Engineer: The target is a STAS domain-containing protein from Brachyspira: MIDCSFEINYLIKEDSVMVLYLKKNICLESLPKIKDIMFEYLSKGINNIILNLSECSFIERDIWNYFIDFKKELNNDCYGDIVLSNMNGIVQMDYDLMELSNSIESFESLNDALYNFGIFNHTKSA

The starting antibody Fv is: VH: QVQLQQPGTDLVKPGASVKLSCKASGYTSILLLFHWVKQRPGQGLEWIGNIYLESGVSNQNEKFKNKATLTVDKSSSTAYMHLSSLTSEDSAVYYCAILRNKIRYWGQGTTLTVSS VL: DIVMTQSQKFMSTSVGDRVSVTCKASQNVNDRFAWYQQKPGQSPKALIYSASNRASGVPDRFTGSGSGTDFTLTISDVQSEDLTEYFCEQNYSPPITFGGGTKLEIK

Co-folded model of the target and the binder:
């Protein structure tokens, strides 16, 4: 059994995008904390979410399905989206095997994901 | 078909409290967000706040922070608004609504009368 | 808070006319803007969402235009049932705010 040991951190970029850091093993026991954070900021009008997976070792299938359903609802009529950044190791393998590129877009870096939402850092001056 | 069911009227005395309800049917979404809106004649519509059914997370207009408390019952798809320390200025029609981009549904409203 | 201003509280018109109701936001709301119709004793009915898209079942004579801060609801070929109240809404930034309303009256 995979040990459900998780850590969740976040930050808000330009009052418009939340970067949600999913760390270690993300399982059903992680979901209440993830929901609290996502819904808190959705209620404040922050409808764009980047799931940063740079320190994520594993995501349970039911959690993947939760994010995909959430993304669909945001796309449908809420002016929002969820994307991924910085996948590695087993998470990248699962993403590929489950063919999740059809359901949720992934970016190699946080900056690329931020550009997807129109957030530009110093590179705009180039 | 989406419906937001609210009781039609409520009559209360000054200083009392009231709990208004709004039941959603014909609509399911993990992002179901109930909005509450107050309407007095001549003052237009005032947004009170909102609450997610799935999480119970809410946000409120600062004007109503000490007047209204929002809760939900996920099992019955029902939102509640508790109004405290009622005065005649709380006499209004109170709507619940779903206010997404395209999806916009309003309940029939509850007419609250606060009378001494 | 974003203030939504409908400068005309009342507008006189006749059946068959073309009338425009205006709404101004105190700051940019992009297209996070809607128009509502409200008849006496009834709940609001959405007419326009995203500034310019007609809601389901709304007649073609209702047209929304504008973006950012200046918005217009145009009613072509006014019908007798259109002689009621119209108000705007922004949902760009909480709190959601509404215009004060414009009542269309018979001339």
């Amino acid at each position: 059994m995979i040990d459900c040991s998780f850590e969740i951190n976040y930050l808000i970029k330009e009052d418009s995008v939340m970067v949600l850091y999913l760390k270690k093993n993300i399982c059903l026991e992680s979901l209440p904390k993830i929901k609290d954070i996502m819904f808190e900021y959705l209620s404040k009008g922050i409808n764009n979410i980047i799931l940063n997976l740079s320190e994520c070792s594993f995501i349970e299938r039911d959690i993947w399905n939760y994010f995909i359903d959430f993304k669909k609802e945001l796309n449908n009529d809420c002016y929002g989206d969820i994307v991924l950044s910085n996948m590695n190791g087993i998470v990248q393998m699962d993403y590929d095997l489950m063919e999740l590129s059809n359901s949720i877009e992934s970016f190699e870096s946080l900056n690329d994901a931020l550009y997807n939402f129109g957030i530009f850092n110093h590179t705009k001056s180039a | 078909q989406v419906q937001l069911q609210q009781p039609g009227t409520d009559l209360v005395k000054p200083g009392a409290s009231v709990k208004l309800s709004c039941k959603a049917s014909g609509y399911t979404s993990i992002l179901l967000l109930f909005h509450w809106v107050k309407q007095r004649p001549g003052q237009g519509l005032e947004w009170i706040g909102n609450i997610y059914l799935e999480s119970g997370v809410s946000n409120q207009n600062e004007k109503f922070k000490n007047k209204a408390t929002l809760t939900v019952d996920k099992s019955s798809s029902t939102a509640y608004m508790h109004l405290s320390s009622l005065t005649s200025e709380d006499s209004a029609v109170y709507y619940c609504a779903i206010l997404r981009n395209k999806i916009r549904y309003w309940g029939q409203g509850t007419t609250l009368t606060v009378s001494s | 808070d974003i203030v939504m201003t409908q400068s005309q509280k009342f507008m006189s018109t006749s059946v068959g006319d073309r009338v425009s109701v205006t709404c101004k936001a105190s700051q940019n709301v992009n297209d996070r803007f809607a128009w509502y119709q409200q008849k006496p004793g009834q709940s609001p009915k959405a007419l326009i969402y995203s500034a310019s898209n007609r809601a389901s079942g709304v007649p073609d004579r209702f047209t929304g235009s504008g973006s950012g801060t200046d918005f217009t609801l145009t009613i072509s070929d006014v019908q007798s049932e259109d002689l009621t109240e119209y108000f705007c809404e922004q949902n760009y930034s909480p709190p959601i705010t509404f215009g004060g309303g414009t009542k269309l009256e018979i001339k």

Where does it sit?

Analyst: Against a helical face and neighboring loops. Heavy-chain CDR-H1 and CDR-H2 cover the target's hydrophobic Phe39, Leu42, Phe70 and Leu74, while CDR-H3 and light-chain CDR-L1 meet its Asp77–Tyr79 loop. Numbering is sequential along each chain. All structures and binding changes here are computed, with none confirmed by measurement.

Engineer: With the starting design as the reference, is the heavy-chain L31T, E54R variant worse?

Analyst: Yes, it is predicted to be far worse, with no reliable pose. Leu31 normally nestles among target Phe39, Phe70 and Leu74, and Glu54 forms a salt bridge with target Lys35. Threonine probably underfills that patch, and arginine would face a like charge.

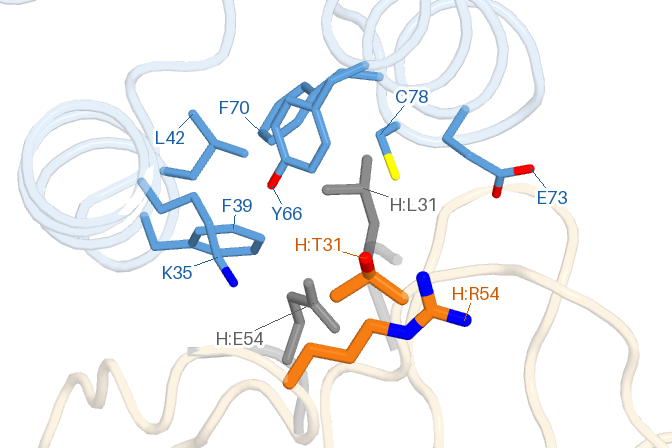
Heavy-chain L31T and E54R are laid onto the earlier pose near target Lys35, Phe39 and Phe70, with old side chains gray, new ones orange and target residues blue. In every panel, a dashed line is a polar contact in that particular model; the discussion ignores those that don't recur across predictions.

Engineer: Give me a call on heavy-chain S29K, S55D and R100F: keep, cut, or indifferent?

Analyst: Cut; predicted binding worsens sharply, and the placement is uncertain. In the reference, Ser29 and Arg100 hydrogen-bond to target Glu73, and Ser55 touches Phe39. Phenylalanine cannot replace arginine's polar bonds, and aspartate may sit poorly against an aromatic ring.

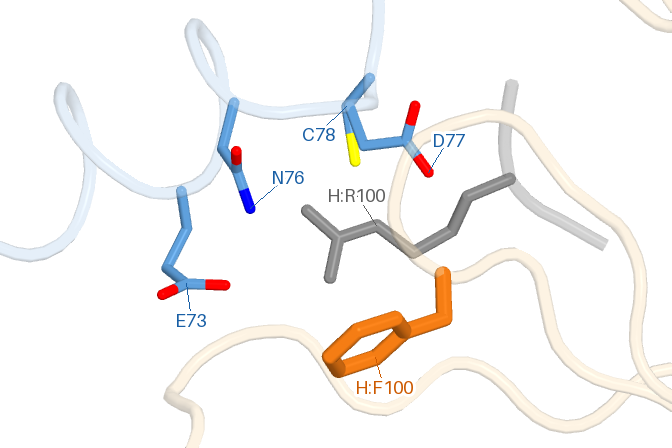
Heavy-chain R100F is laid onto the earlier pose beside target Glu73 and Asp77.

Engineer: Should heavy-chain I103L with light-chain D31H and S50E go into affinity maturation?

Analyst: Optional; predicted binding is about the same, so the reference stays. Leu103 loses isoleucine's hold on target Asp77, and neighboring CDR-H3 contacts thin out, apparently at little cost. Light-chain position 31 stays clear of the target, and position 50 only grazes Tyr79 either way.

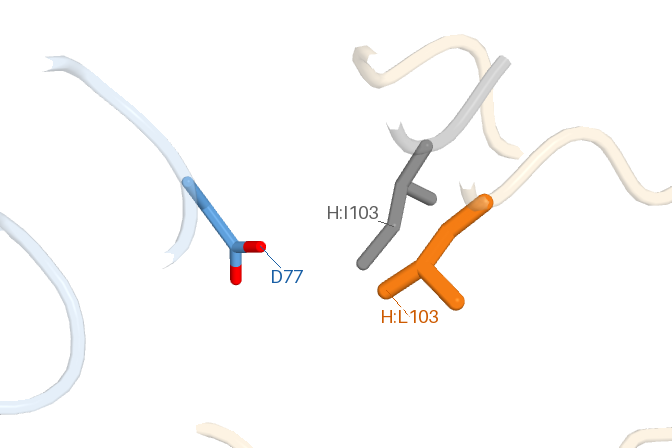
Heavy-chain I103L is shown with target Asp77.

Engineer: Do heavy-chain S29I, L31R and R100S make a better or a worse binder?

Analyst: A much worse one, by prediction, with no dependable pose. Isoleucine cannot make Ser29's hydrogen bond to target Glu73, and serine gives up Arg100's salt bridge there. Arg31 would also push a charge into the hydrophobic patch, a plausible but unseparated cost.

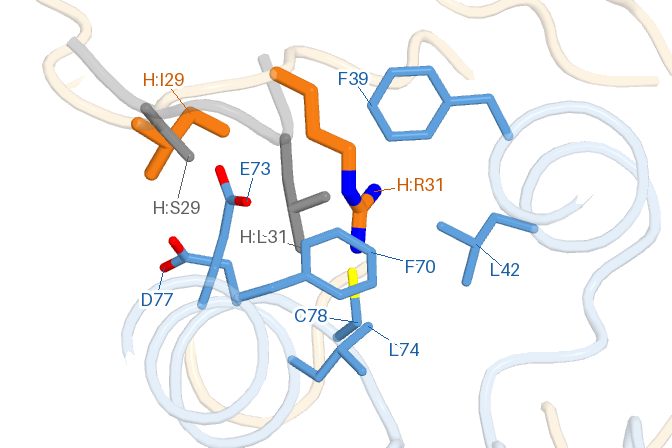
Heavy-chain L31R and S29I are shown with target Phe39, Phe70, Glu73 and Leu74.

Engineer: Predict the consequence of heavy-chain N59H with light-chain R32E and P94K.

Analyst: Probably no real change in engagement, and we keep the reference. The original residues touch target Ser43, Tyr79 and Lys44, respectively, and no replacement holds a steady contact. Heavy-chain Arg100 also loses its salt bridge to Glu73. These contacts may therefore be dispensable.

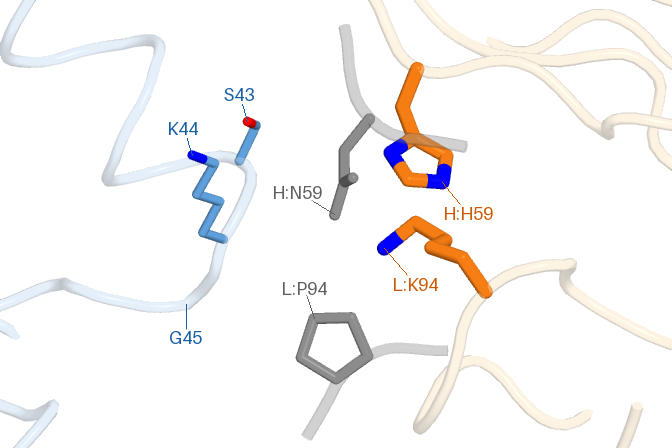
Heavy-chain N59H and light-chain P94K are shown with target Ser43, Lys44 and Gly45.

Engineer: Is the heavy-chain L31M, N59T variant worse than the reference?

Analyst: Yes, it is modelled as worse. Met31 still reaches target Phe70 and Leu74 but trades Phe39 for Leu42. Thr59 loses the hydrogen bond to Ser43's backbone, and CDR-H3 loosens around Asp77. Branched leucine may fit better than flexible methionine, though both mutations could contribute.

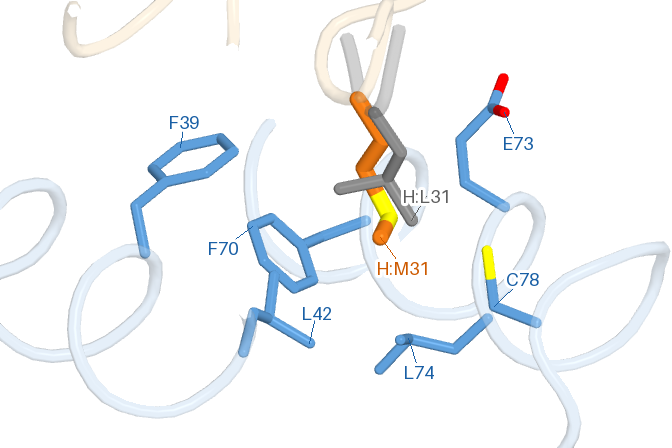
Heavy-chain L31M is shown with target Phe39, Leu42, Phe70 and Leu74.

Engineer: Your call on heavy-chain S29K, Y52R and V57A?

Analyst: Cut; expected binding drops steeply, and no pose is trustworthy. Tyr52 and Val57 both lie against target Phe39 in the reference. Substituting a charge and a lone methyl probably spoils that cover, while Ser29's bond to Glu73 is also at stake.

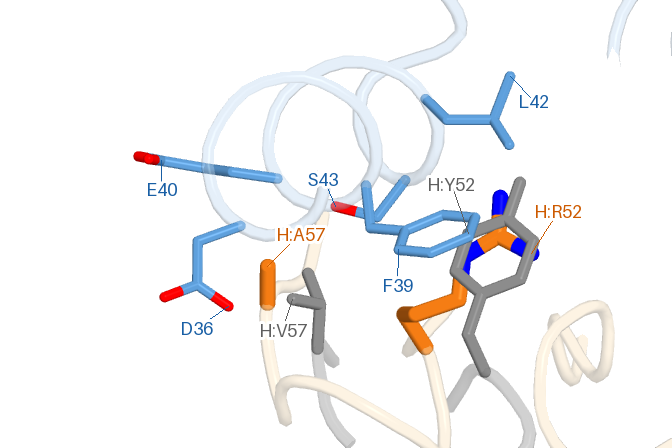
Heavy-chain Y52R and V57A are shown with target Phe39, Glu40, Leu42 and Ser43.

Engineer: Should heavy-chain N50H, Y52T and K102H go forward?

Analyst: No; they are predicted to undermine binding badly, leaving no clear pose. Asn50 only brushes target Ser43, and Lys102 bonds to Asp77 through its backbone, so their contacts explain little. Threonine's hydroxyl may suit Phe39 poorly, but that is conjecture.

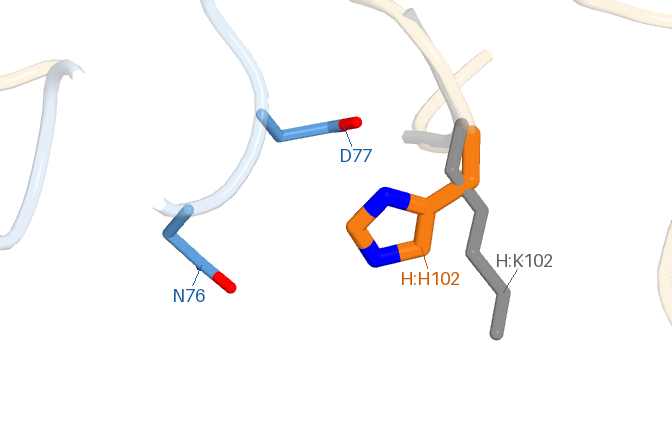
Heavy-chain K102H is laid onto the earlier pose near target Asn76 and Asp77.

Engineer: Better or worse with heavy-chain S29G and I30Q plus light-chain R32P?

Analyst: Far worse in the prediction, without a settled pose. Glycine removes the hydroxyl that bonds to target Glu73, and glutamine puts a polar group where Ile30 meets Phe70. Proline replaces the arginine lying against Tyr79 and could distort CDR-L1.

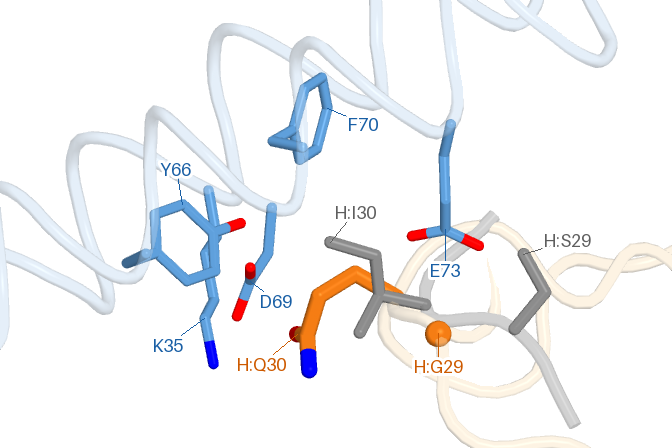
Heavy-chain I30Q and S29G are shown with target Asp69, Phe70 and Glu73.

Engineer: What do heavy-chain Y52V and S55A do to engagement?

Analyst: They are predicted to strengthen it, and this variant becomes the reference. Both new residues still touch target Phe39. Val52 gives up tyrosine's contacts with Leu42 and Ser43, but heavy-chain Leu31 and Leu33 now reach Leu42, and Ile30 reaches Glu73. Small nonpolar side chains may let CDR-H1 settle closer, though neither mutation can take the credit alone.

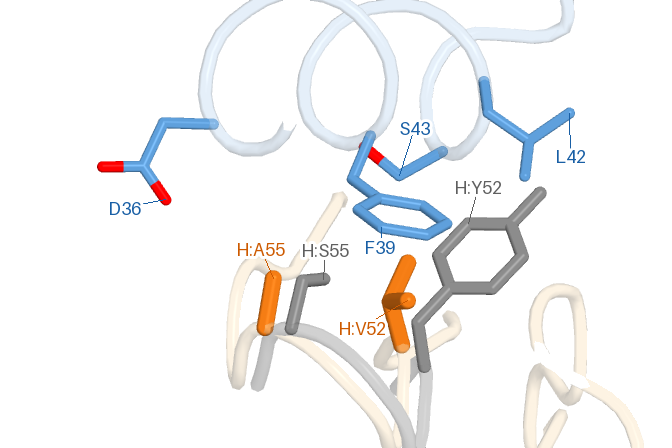
Heavy-chain Y52V and S55A are shown with target Phe39, Leu42 and Ser43.

Engineer: Is heavy-chain N101S with light-chain R32Y and N91Q worse than this reference?

Analyst: Yes, far worse, as computed. Ser101 gains hydrogen bonding to target Asp77 but loses asparagine's bond to Tyr79. Tyr32 still touches Tyr79 but lacks the bond Arg32 makes to its backbone in this reference, and Gln91 merely skims it. Extra bonding at Asp77 apparently cannot compensate.

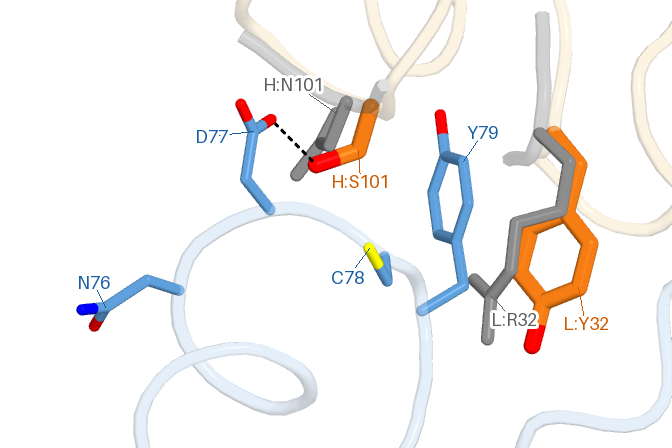
Heavy-chain N101S and light-chain R32Y are shown with target Asp77 and Tyr79.

Engineer: Keep or cut heavy-chain R100K and N101S with light-chain R32Y?

Analyst: Cut; modelled binding worsens. Lys100 preserves arginine's salt bridges to target Glu73 and Asp77, and here Tyr32 keeps the bond to Tyr79's backbone. But Ser101 exchanges its Tyr79 hydrogen bond for backbone bonds at Asn76 and Asp77, while heavy-chain Lys102 and Ile103 lose their backbone bonds to Asp77. That suggests a less favorable seating of CDR-H3.

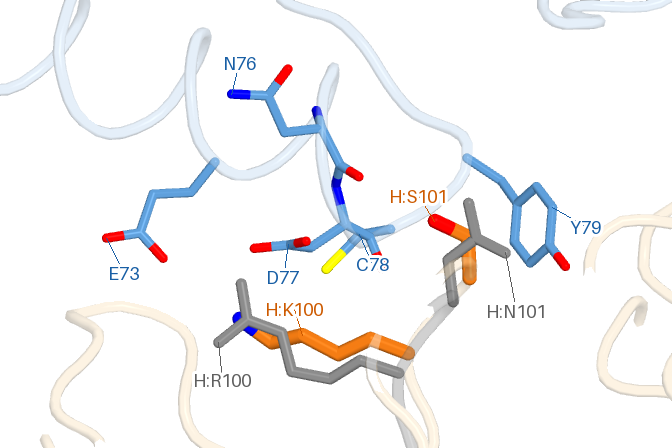
Heavy-chain N101S and R100K are shown with target Glu73, Asn76, Asp77 and Tyr79.

Engineer: Do light-chain D31N and R32Y belong in the maturation round?

Analyst: No; they seem to weaken predicted binding. Position 31 hardly meets target Tyr79 with either residue, while Tyr32 keeps the packing but drops the backbone hydrogen bond. Tyrosine is the likelier culprit, although that bond cannot be the whole explanation, since the previous variant retains it.

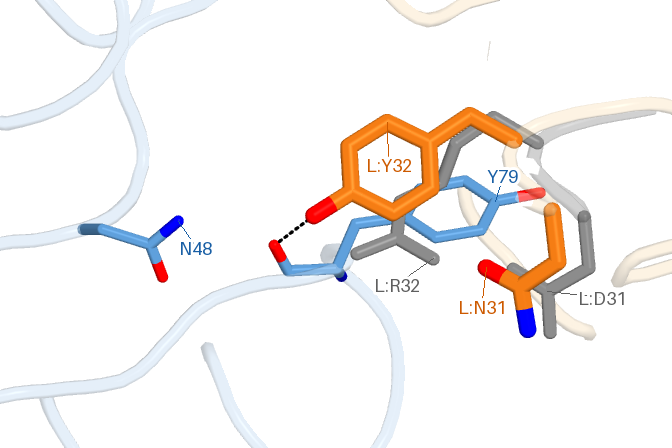
Light-chain R32Y and D31N are shown with target Asn48 and Tyr79.

Engineer: Would heavy-chain A55S and N101S with light-chain R32Y give a better or a worse binder?

Analyst: A far worse predicted binder. Ser55 touches target Phe39 just as alanine does, so its contacts explain nothing. Ser101 again favors Asp77, and both it and Tyr32 lose their hydrogen bonds to Tyr79, which may be the shared weakness of this pairing.

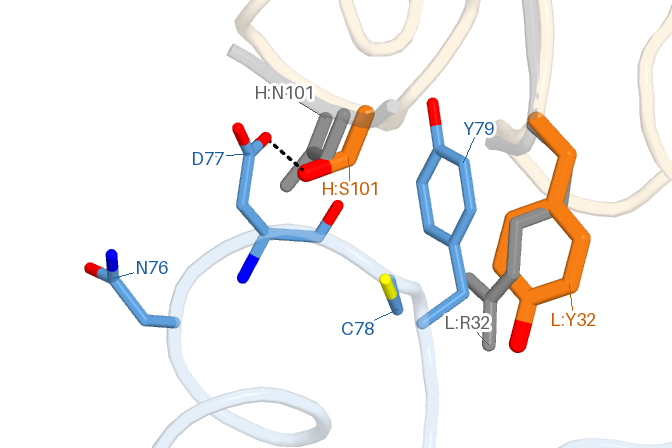
Heavy-chain N101S and light-chain R32Y appear beside target Asn76, Asp77, Cys78 and Tyr79.

Engineer: Predict the effect of heavy-chain I30L, L33M and R100N.

Analyst: Probably stronger engagement, making this the new reference. Leu30 retains target Phe70 and Glu73 and adds Tyr66, while Met33 extends from Leu42 to Ser43. Asn100 surrenders arginine's salt bridges but hydrogen-bonds to Asp77. Broader packing may drive the gain, and a positive charge at 100 appears unnecessary.

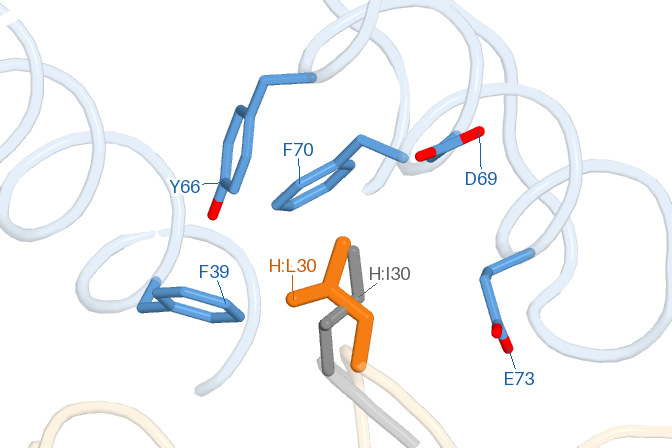
Heavy-chain I30L is shown with target Tyr66, Phe70 and Glu73.

Engineer: Is heavy-chain L30I and V52Y with light-chain R32Y worse than that?

Analyst: Yes, predicted to be far worse, with no credible pose. It removes the leucine that reaches target Tyr66, puts a bulky ring back beside Phe39 and replaces the arginine against Tyr79. Ile30 and Tyr52 are accommodated in the starting design, so their new surroundings, or Tyr32, may be responsible.

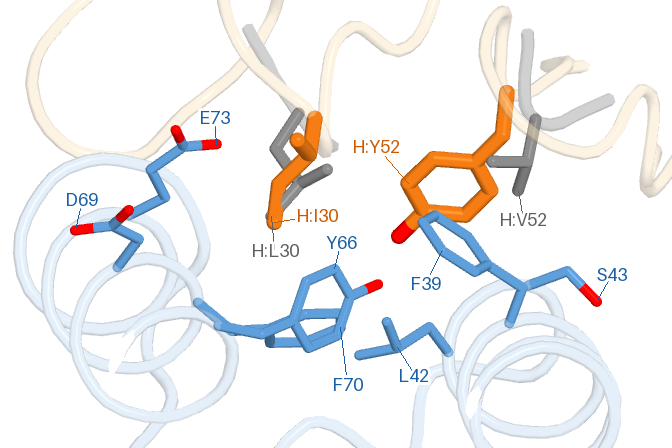
Heavy-chain L30I and V52Y are shown with target Phe39, Leu42, Tyr66 and Phe70.

Engineer: Which design comes out best overall?

Analyst: The one carrying heavy-chain I30L, L33M, Y52V, S55A and R100N. It has a confidently modelled interface and is predicted to bind far better than the start: VH: QVQLQQPGTDLVKPGASVKLSCKASGYTSLLLMFHWVKQRPGQGLEWIGNIVLEAGVSNQNEKFKNKATLTVDKSSSTAYMHLSSLTSEDSAVYYCAILNNKIRYWGQGTTLTVSS VL: DIVMTQSQKFMSTSVGDRVSVTCKASQNVNDRFAWYQQKPGQSPKALIYSASNRASGVPDRFTGSGSGTDFTLTISDVQSEDLTEYFCEQNYSPPITFGGGTKLEIK

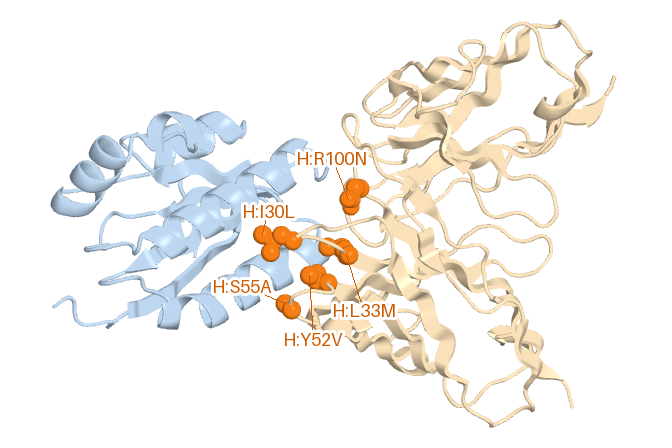
The final complex shows the target in pale blue, the binder in pale orange and side chains that differ from the start as orange spheres.

Engineer: So what does this target want from a binder?

Analyst: The predictions favor close nonpolar packing on its helical face. That means heavy-chain Leu31 among target Phe39, Leu42, Phe70 and Leu74, Leu30 toward Tyr66, and Met33 over Leu42. Around Phe39, they favor compact Val52, Ala55 and Val57.

At the edges, they favor polar partners: heavy-chain Ser29 for target Glu73, Glu54 for Lys35, Asn100 and the CDR-H3 backbone for Asp77, and Asn101 for Tyr79, with light-chain Arg32 alongside. Heavy-chain 59 and light-chain 94 look more forgiving.

They disfavor variants that put charged or polar residues at heavy-chain 30, 31 or 52, replace Ser29, or carry heavy-chain Ser101 or light-chain Tyr32. Because the mutations come in groups, these preferences are inferences from combinations.